# Fitting a minibinder to a putative gamma-glutamylcyclotransferase

The surface our binder covers is built from helices and neighboring loops, with aromatic and aliphatic side chains lying among polar and charged ones. It belongs to a putative gamma-glutamylcyclotransferase from Glomeraceae.

Target sequence: MSFVIIVKKKKFLLMDNNFTCFFYGTLVFPQILKQVLNDGRKNTEPPINVEQIPATLKGYKRRKVIGTDYPAILKGDDLKDETRGVLIRGLSSQDIRRLDNFESHQYERKKIKVYIENEGTPIEAITYVWKDSPDLLDEKDWNSEEFEWSKFSDY

The binder has 72 residues and lays two helices against this surface.

Starting binder sequence: MLSPEEREELKFSLQQIVAAALFAAFEEQFKRHNARVERERLGSQESARRLREIFHEFMRSMSEAFEAINAL

Backbone model:
Amino acid sequence: MSFVIIVKKKKFLLMDNNFTCFFYGTLVFPQILKQVLNDGRKNTEPPINVEQIPATLKGYKRRKVIGTDYPAILKGDDLKDETRGVLIRGLSSQDIRRLDNFESHQYERKKIKVYIENEGTPIEAITYVWKDSPDLLDEKDWNSEEFEWSKFSDY
Amino acid sequence: MLSPEEREELKFSLQQIVAAALFAAFEEQFKRHNARVERERLGSQESARRLREIFHEFMRSMSEAFEAINAL
């Protein structure tokens, strides 16, 4: 193994890109996520990675925020509750700060566990969970039966 | 007269066309936003707030268009 290969491996291990996020609503659109992560981004930062892995968050229900067109999740009362979304790996601490700035004060950052297809072991990720009054949430899922935003995630 | 299956296929095709058009339209708004941030040296909080507003308009346009298509 050459010195150049060893140095590249050490540099890769020291990169600030260890964060994994689960997105379940509007940031599942790669074009939107790219704009959020590009806000004030410097040329010295790693390239934006928006490769999505379909994932399921158990125990959380997703609802539309009343008077808006975007969703929130909160912990459900039923273990059958689940929210489908996407997993994004390789995010930096600066990317997390951009996400924090983009999300309103009505959300809090939480560590959760999600499942991907063909894997029995859950994956730890960061997501944004509703922390305001549940009365501000609709009874309907954000992605109601007549419209599925996830159908268009590949644009 | 369209069958129920043909009607659903038409709705899905219209949704694909509308989604592509709306993504293209709002991509231009994101370009204008990025140029404004640089030109006016907006702070990160104000930049994020404006970006969120552009995004909310995009979501509303998508929701309204899909609601109209689903009503066909």
């Amino acid at each position: 193994m050459s010195f150049v290969i060893i140095v590249k491996k050490k540099k890769f291990l020291l990169m600030d890109n260890n964060f994994t996020c689960f997105f379940y609503g509007t940031l599942v659109f790669p074009q939107i996520l790219k704009q959020v992560l590009n806000d004030g981004r410097k040329n010295t930062e790693p390239p934006i990675n928006v490769e999505q892995i379909p994932a399921t968050l158990k125990g959380y229900k997703r609802r539309k925020v009343i008077g808006t067109d975007y969703p929130a999740i909160l912990k459900g009362d039923d273990l059958k509750d689940e929210t489908r979304g996407v997993l994004i790996r390789g995010l930096s601490s600066q990317d997390i700060r951009r996400l924090d700035n983009f999300e309103s004060h009505q959300y809090e950052r939480k560590k959760i566990k999600v499942y991907i297809e063909n894997e029995g072991t859950p994956i730890e990720a960061i997501t944004y969970v509703w922390k305001d009054s549940p009365d501000l949430l609709d009874e309907k899922d954000w992605n109601s039966e007549e419209f599925e935003w996830s159908k268009f995630s590949d644009y | 007269m369209l069958s129920p299956e043909e009607r659903e296929e038409l709705k899905f095709s219209l949704q694909q066309i509308v989604a592509a058009a709306l993504f293209a339209a709002f991509e231009e708004q994101f370009k204008r936003h990025n140029a404004r941030v640089e030109r006016e040296r907006l702070g990160s909080q104000e930049s994020a707030r404006r970006l969120r507003e552009i995004f909310h308009e995009f979501m509303r346009s998508m929701s309204e268009a899909f609601e109209a298509i689903n009503a066909l």

Every structure and binding outcome here is a prediction from a modeled interface, with nothing measured. Each step alters the binder and compares the variant with the current lead, the best design so far.

## Step 1: Q15K

Q: Binder Gln15, on helix 1, rests against target Phe152. True or false: the Q15K variant and the starting design are predicted to bind about equally?

A: False; the variant is predicted to bind better and becomes the current lead. Lys15 keeps the contact and adds a salt bridge to target Glu148. Lysine probably suits this spot because its hydrocarbon stem can lie on the ring while its charged tip reaches the acid.

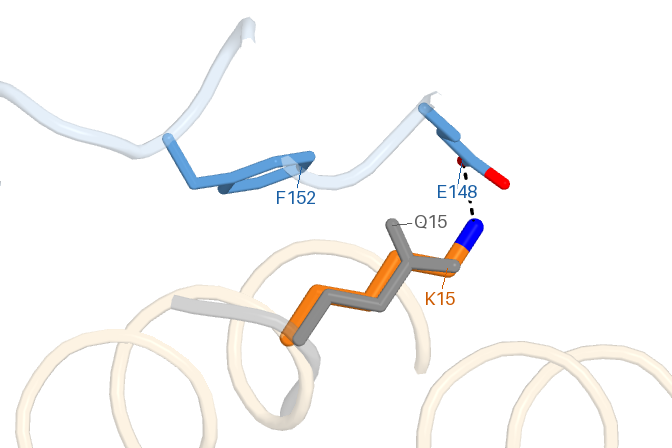
Q15K near target Glu148 and Phe152, with the old binder laid onto the new pose, the old side chain gray, the new one orange and target residues blue. Dashes in these pictures mark polar contacts in a single prediction; the text follows the consensus of the predictions, so the two can differ.

## Step 2: F66Y

Q: Binder Phe66, on helix 2, contacts target Glu148, Trp149 and Phe152. How should F66Y rank against the current lead in predicted binding?

A: Below it, so Phe66 stays. Tyrosine meets target Phe147 and Phe152 but leaves Glu148 and Trp149. Accommodating its hydroxyl may shift the ring.

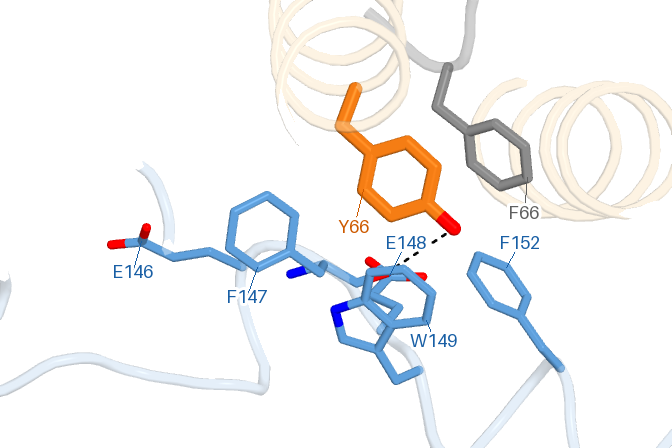
F66Y beside target Glu146, Phe147, Glu148, Trp149 and Phe152.

## Step 3: E5A+H56G

Q: Binder Glu5, on helix 1, has no lasting target contact, while His56, on helix 2, leans on target Tyr70. Where does E5A+H56G stand relative to the current lead?

A: Behind in predicted binding, and neither substitution is kept. Ala5 has no steady partner either, and Gly56 only grazes target Asp69 and Tyr70. Glycine removes a ring and tends to loosen helices, making it the likelier cause, though neither change is tested alone.

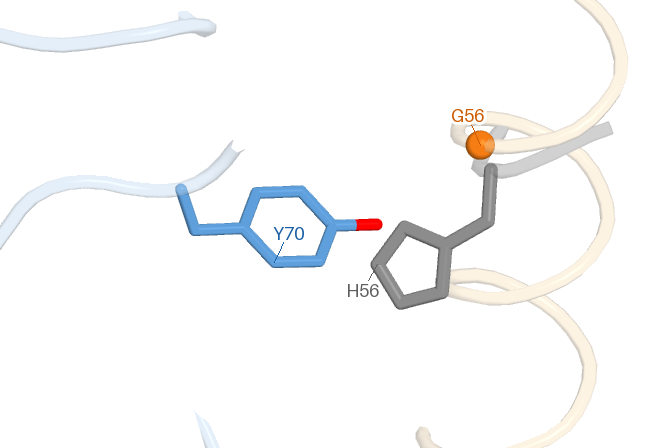
H56G beside target Tyr70.

## Step 4: F23R

Q: Binder Phe23, on helix 1, touches target Gln31, Trp149 and Ser153. A colleague expects F23R to bind more poorly than the current lead. Does the prediction agree?

A: Yes, and by a large margin, so Phe23 stays. The variant cannot be placed reliably, leaving its contacts unknown. A charged group plausibly fits badly where a nonpolar ring meets the target.

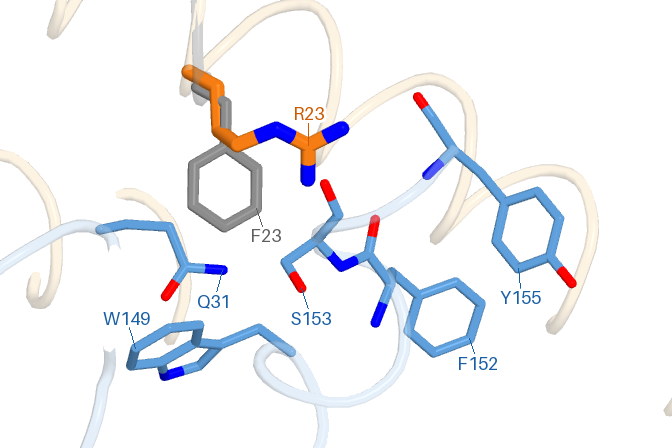
F23R, with the variant laid onto the earlier pose, near target Gln31, Trp149, Phe152, Ser153 and Tyr155.

## Step 5: R52T

Q: Binder Arg52, on helix 2, hydrogen-bonds to the backbone of target Asn101 and Phe102 and lies against the latter. True or false: R52T leaves predicted binding about equal to the current lead's?

A: False; predicted binding is worse, and Arg52 stays. The binder adopts a different pose, with Thr52 against target Thr26 and Tyr70. Threonine is probably too short to supply arginine's hydrogen bonds.

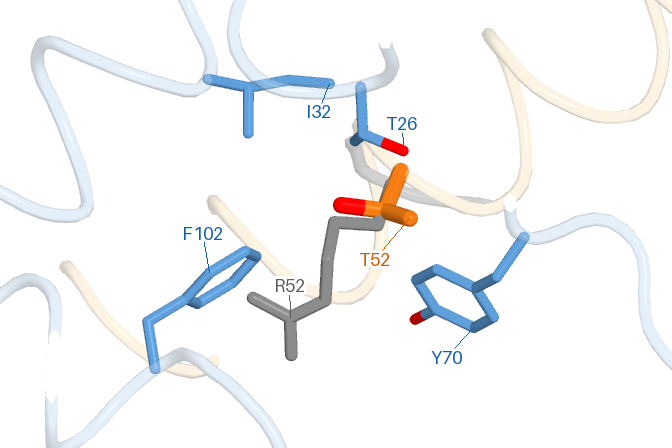
R52T, with the old binder laid onto the new pose, near target Thr26, Ile32, Tyr70 and Phe102.

## Step 6: M59R

Q: Binder Met59, on helix 2, nestles against target Phe147 and Trp149. How should M59R rank against the current lead?

A: Lower in predicted binding, so Met59 remains. No dependable pose emerges, but this aromatic patch presumably prefers a flexible nonpolar chain to a charge that needs water.

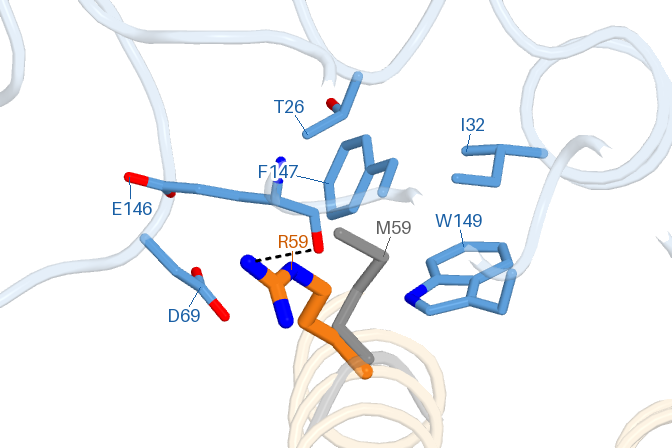
M59R among target Thr26, Ile32, Asp69, Glu146, Phe147 and Trp149.

## Step 7: F58L

Q: Binder Phe58, on helix 2, touches target Trp149. Can you tell me where F58L stands relative to the current lead?

A: Level in predicted binding, and it is not adopted. Leu58 makes no persistent target contact, which suggests that the ring contributes little in this design.

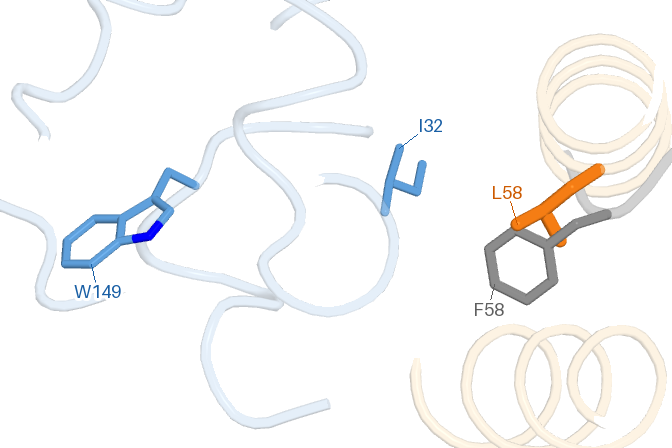
F58L near target Ile32 and Trp149.

## Step 8: H56W

Q: Binder His56 sits against target Tyr70. Is my colleague right to expect weaker predicted binding from H56W than from the current lead?

A: Yes, and His56 stays. Trp56 has no steady hold on the target. Together with the glycine variant, this suggests that histidine's intermediate size fits the site.

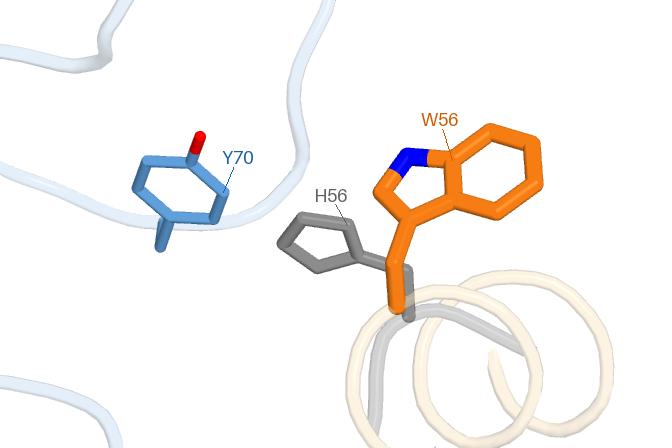
H56W beside target Tyr70.

## Step 9: V37Y

Q: Binder Val37, on helix 1, has no regular target partner. True or false: V37Y and the current lead are predicted to bind about equally?

A: False; the variant is predicted to bind worse and is dropped. Tyr37 does reach target Asp39 and Gly40, so the contacts do not explain the loss. Touching more surface need not help.

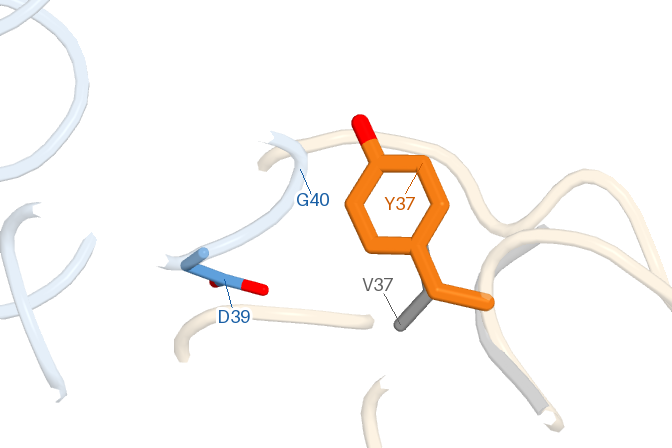
V37Y near target Asp39 and Gly40.

## Step 10: H33N

Q: Binder His33, on helix 1, just brushes target Asp39. How should H33N rank against the current lead?

A: Alongside it in predicted binding, so His33 remains. Asn33 has no stable contact, and there is probably little to lose here.

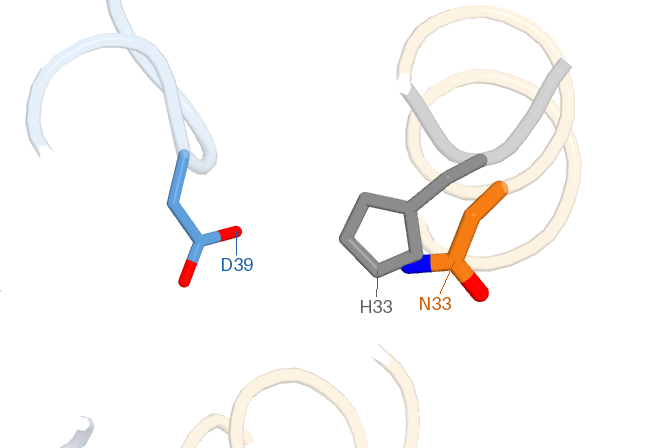
H33N near target Asp39.

## Step 11: S44E+F55L

Q: On helix 2, binder Ser44 hydrogen-bonds to target Asn101, and binder Phe55 presses on target Ile32 and Phe102. Where does S44E+F55L stand relative to the current lead?

A: Ahead in predicted binding, so both substitutions carry forward. Glu44 keeps the hydrogen bond and adds a salt bridge to target Arg97, while Leu55 holds the same partners with less bulk. The charge pair, an easier fit or both could be responsible.

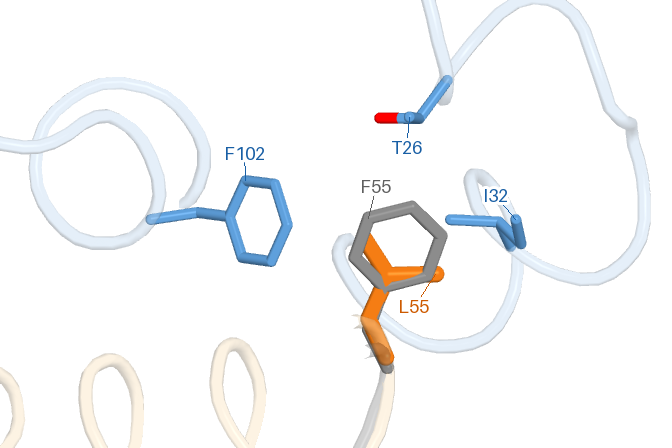
F55L among target Thr26, Ile32 and Phe102.

## Step 12: L55V

Q: Binder Leu55 now contacts target Ile32 and Phe102. My colleague thinks L55V will bind more poorly than the current lead. What is your opinion?

A: It is predicted to bind more strongly and becomes the current lead. Val55 keeps both partners and adds target Thr26. Nearby, binder Leu51 gains target Gln35, and binder Phe58 gains target Ile32. A compact side chain may let helix 2 settle closer.

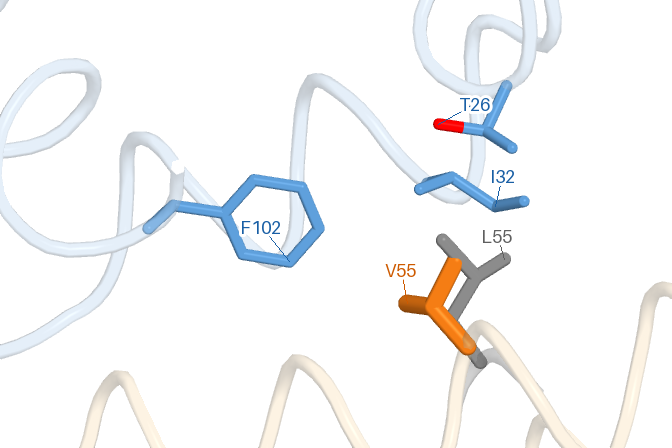
L55V among target Thr26, Ile32 and Phe102.

## Step 13: Q45T

Q: Binder Gln45, on helix 2, skims target Asn101. True or false: Q45T and the current lead are predicted to bind about equally?

A: True, and Gln45 stays. Thr45 makes similarly faint contact, so the exchange of polar side chains seems to matter little.

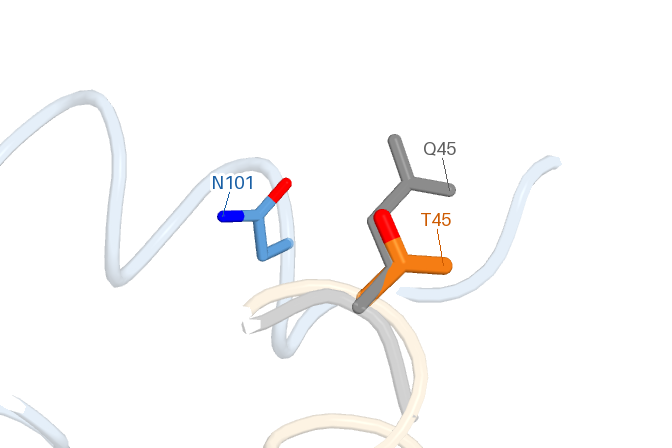
Q45T near target Asn101.

## Step 14: R60V

Q: Binder Arg60, on helix 2, lies against target Asp69. How should R60V rank against the current lead?

A: Below it in predicted binding, so Arg60 remains. Val60 still touches that aspartate, so contacts alone give no explanation. Losing a positive charge near the acid may matter, as may valine's weaker preference for helices.

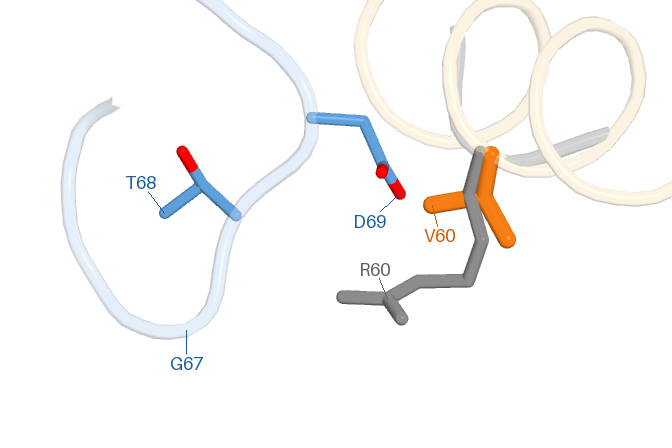
R60V beside target Gly67, Thr68 and Asp69.

## Step 15: F12E+E44P

Q: Binder Phe12, on helix 1, meets target Phe152, and binder Glu44 forms a salt bridge with target Arg97. Where would you place F12E+E44P relative to the current lead?

A: Level in predicted binding, and neither is kept. Glu12 scarcely reaches target Lys151 and Phe152, and Pro44 only grazes target Asp39 and Asn101. The salt bridge appears dispensable, although the two changes could offset each other.

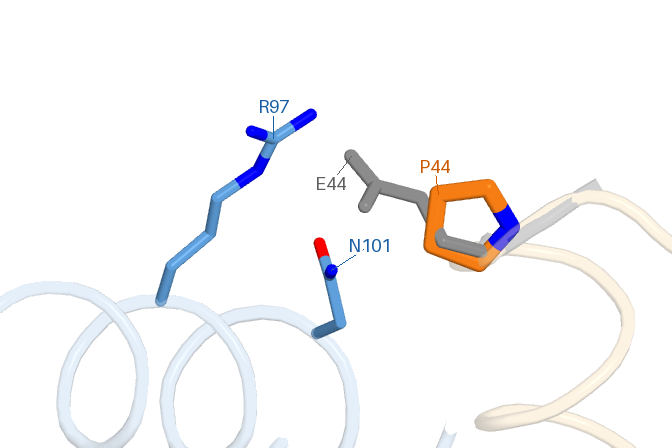
E44P near target Arg97 and Asn101.

## Step 16: A19V

Q: Binder Ala19, on helix 1, lacks a steady target contact in the current lead. Does the prediction support a colleague who expects A19V to weaken binding?

A: No, predicted binding is comparable, and Ala19 stays. Val19 reaches target Phe152 and Tyr155, so there seems to be room for it but little reward.

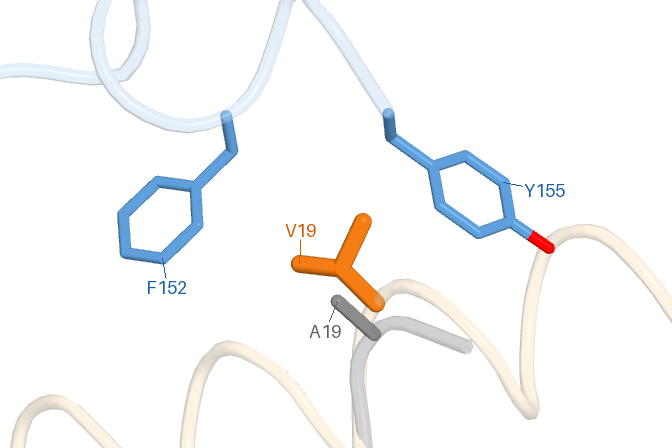
A19V beside target Phe152 and Tyr155.

## Step 17: F66Y

Q: In the current lead, binder Phe66 rests on target Phe152. True or false: F66Y leaves predicted binding about the same in this background?

A: True, and Phe66 remains. Tyr66 contacts target Glu146 instead. The same substitution loses ground in step 2, so its cost may depend on the surrounding design.

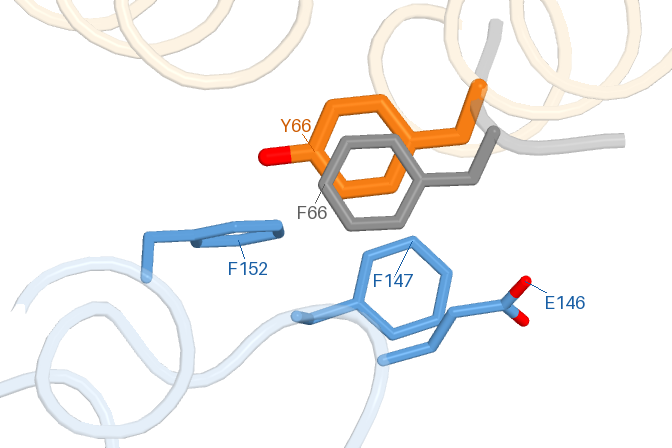
F66Y near target Glu146, Phe147 and Phe152.

## Step 18: F26L

Q: Binder Phe26, on helix 1, has no consistent target contact. How should F26L rank against the current lead?

A: Above it in predicted binding, and it becomes the current lead. Both Leu26 and binder Phe30 now meet target Ile32. The smaller side chain probably fits where the rigid ring cannot, letting its neighbor close in too.

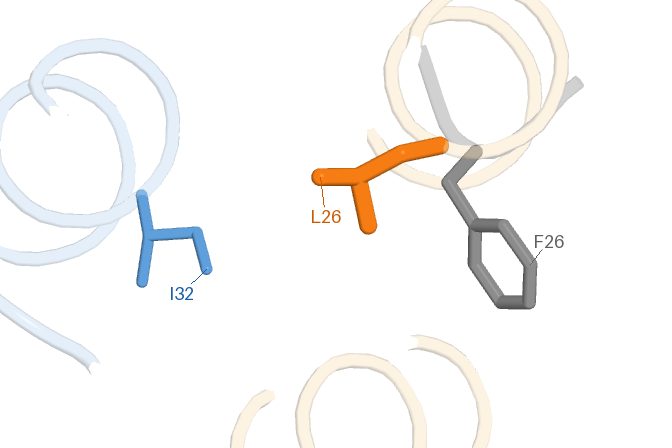
F26L beside target Ile32.

## Step 19: F12E

Q: Binder Phe12 lies on target Phe152. Where does F12E alone stand relative to the current lead?

A: Level in predicted binding, so Phe12 stays. Glu12 trades ring contact for a salt bridge to target Lys151, apparently an even exchange.

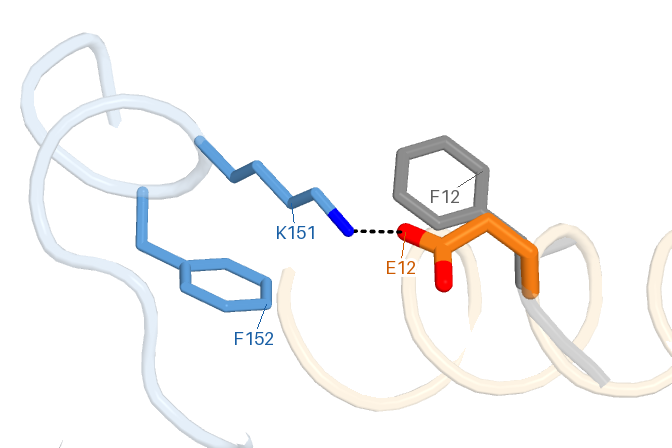
F12E near target Lys151 and Phe152.

## The resulting design

The best design carries Q15K+F26L+S44E+F55V. It is predicted to bind far better than the start, and its interface is modeled with confidence.

Final binder sequence: MLSPEEREELKFSLKQIVAAALFAALEEQFKRHNARVERERLGEQESARRLREIVHEFMRSMSEAFEAINAL

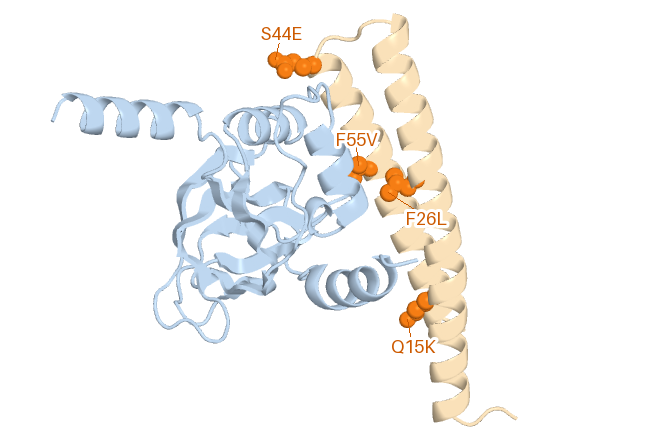
The whole final complex, with the target pale blue, the binder pale orange and side chains that differ from the start as orange spheres.

## What this target wants

The predictions favor a nonpolar center with carefully sized side chains. Around target Ile32, smaller aliphatic residues do best among those tried: leucine at binder position 26 and valine at 55. The aromatic patch around target Trp149 and Phe152 is met by binder Phe23, Met59 and Phe66.

Around that center, the predictions favor binder Lys15 beside target Glu148, binder Arg52 bonded to the backbone of target Asn101 and Phe102, binder His56 against target Tyr70, and binder Arg60 near target Asp69. Binder Glu44 pairs with target Arg97, though its own benefit is unproven. Binder positions 12, 19, 33, 45 and 58 tolerate the substitutions tried.

In the binder, the predictions argue against arginine at 59 and especially 23, short replacements for the arginines at 52 and 60, tryptophan or probably glycine at 56, and tyrosine at 37. Tyrosine at 66 is at best neutral.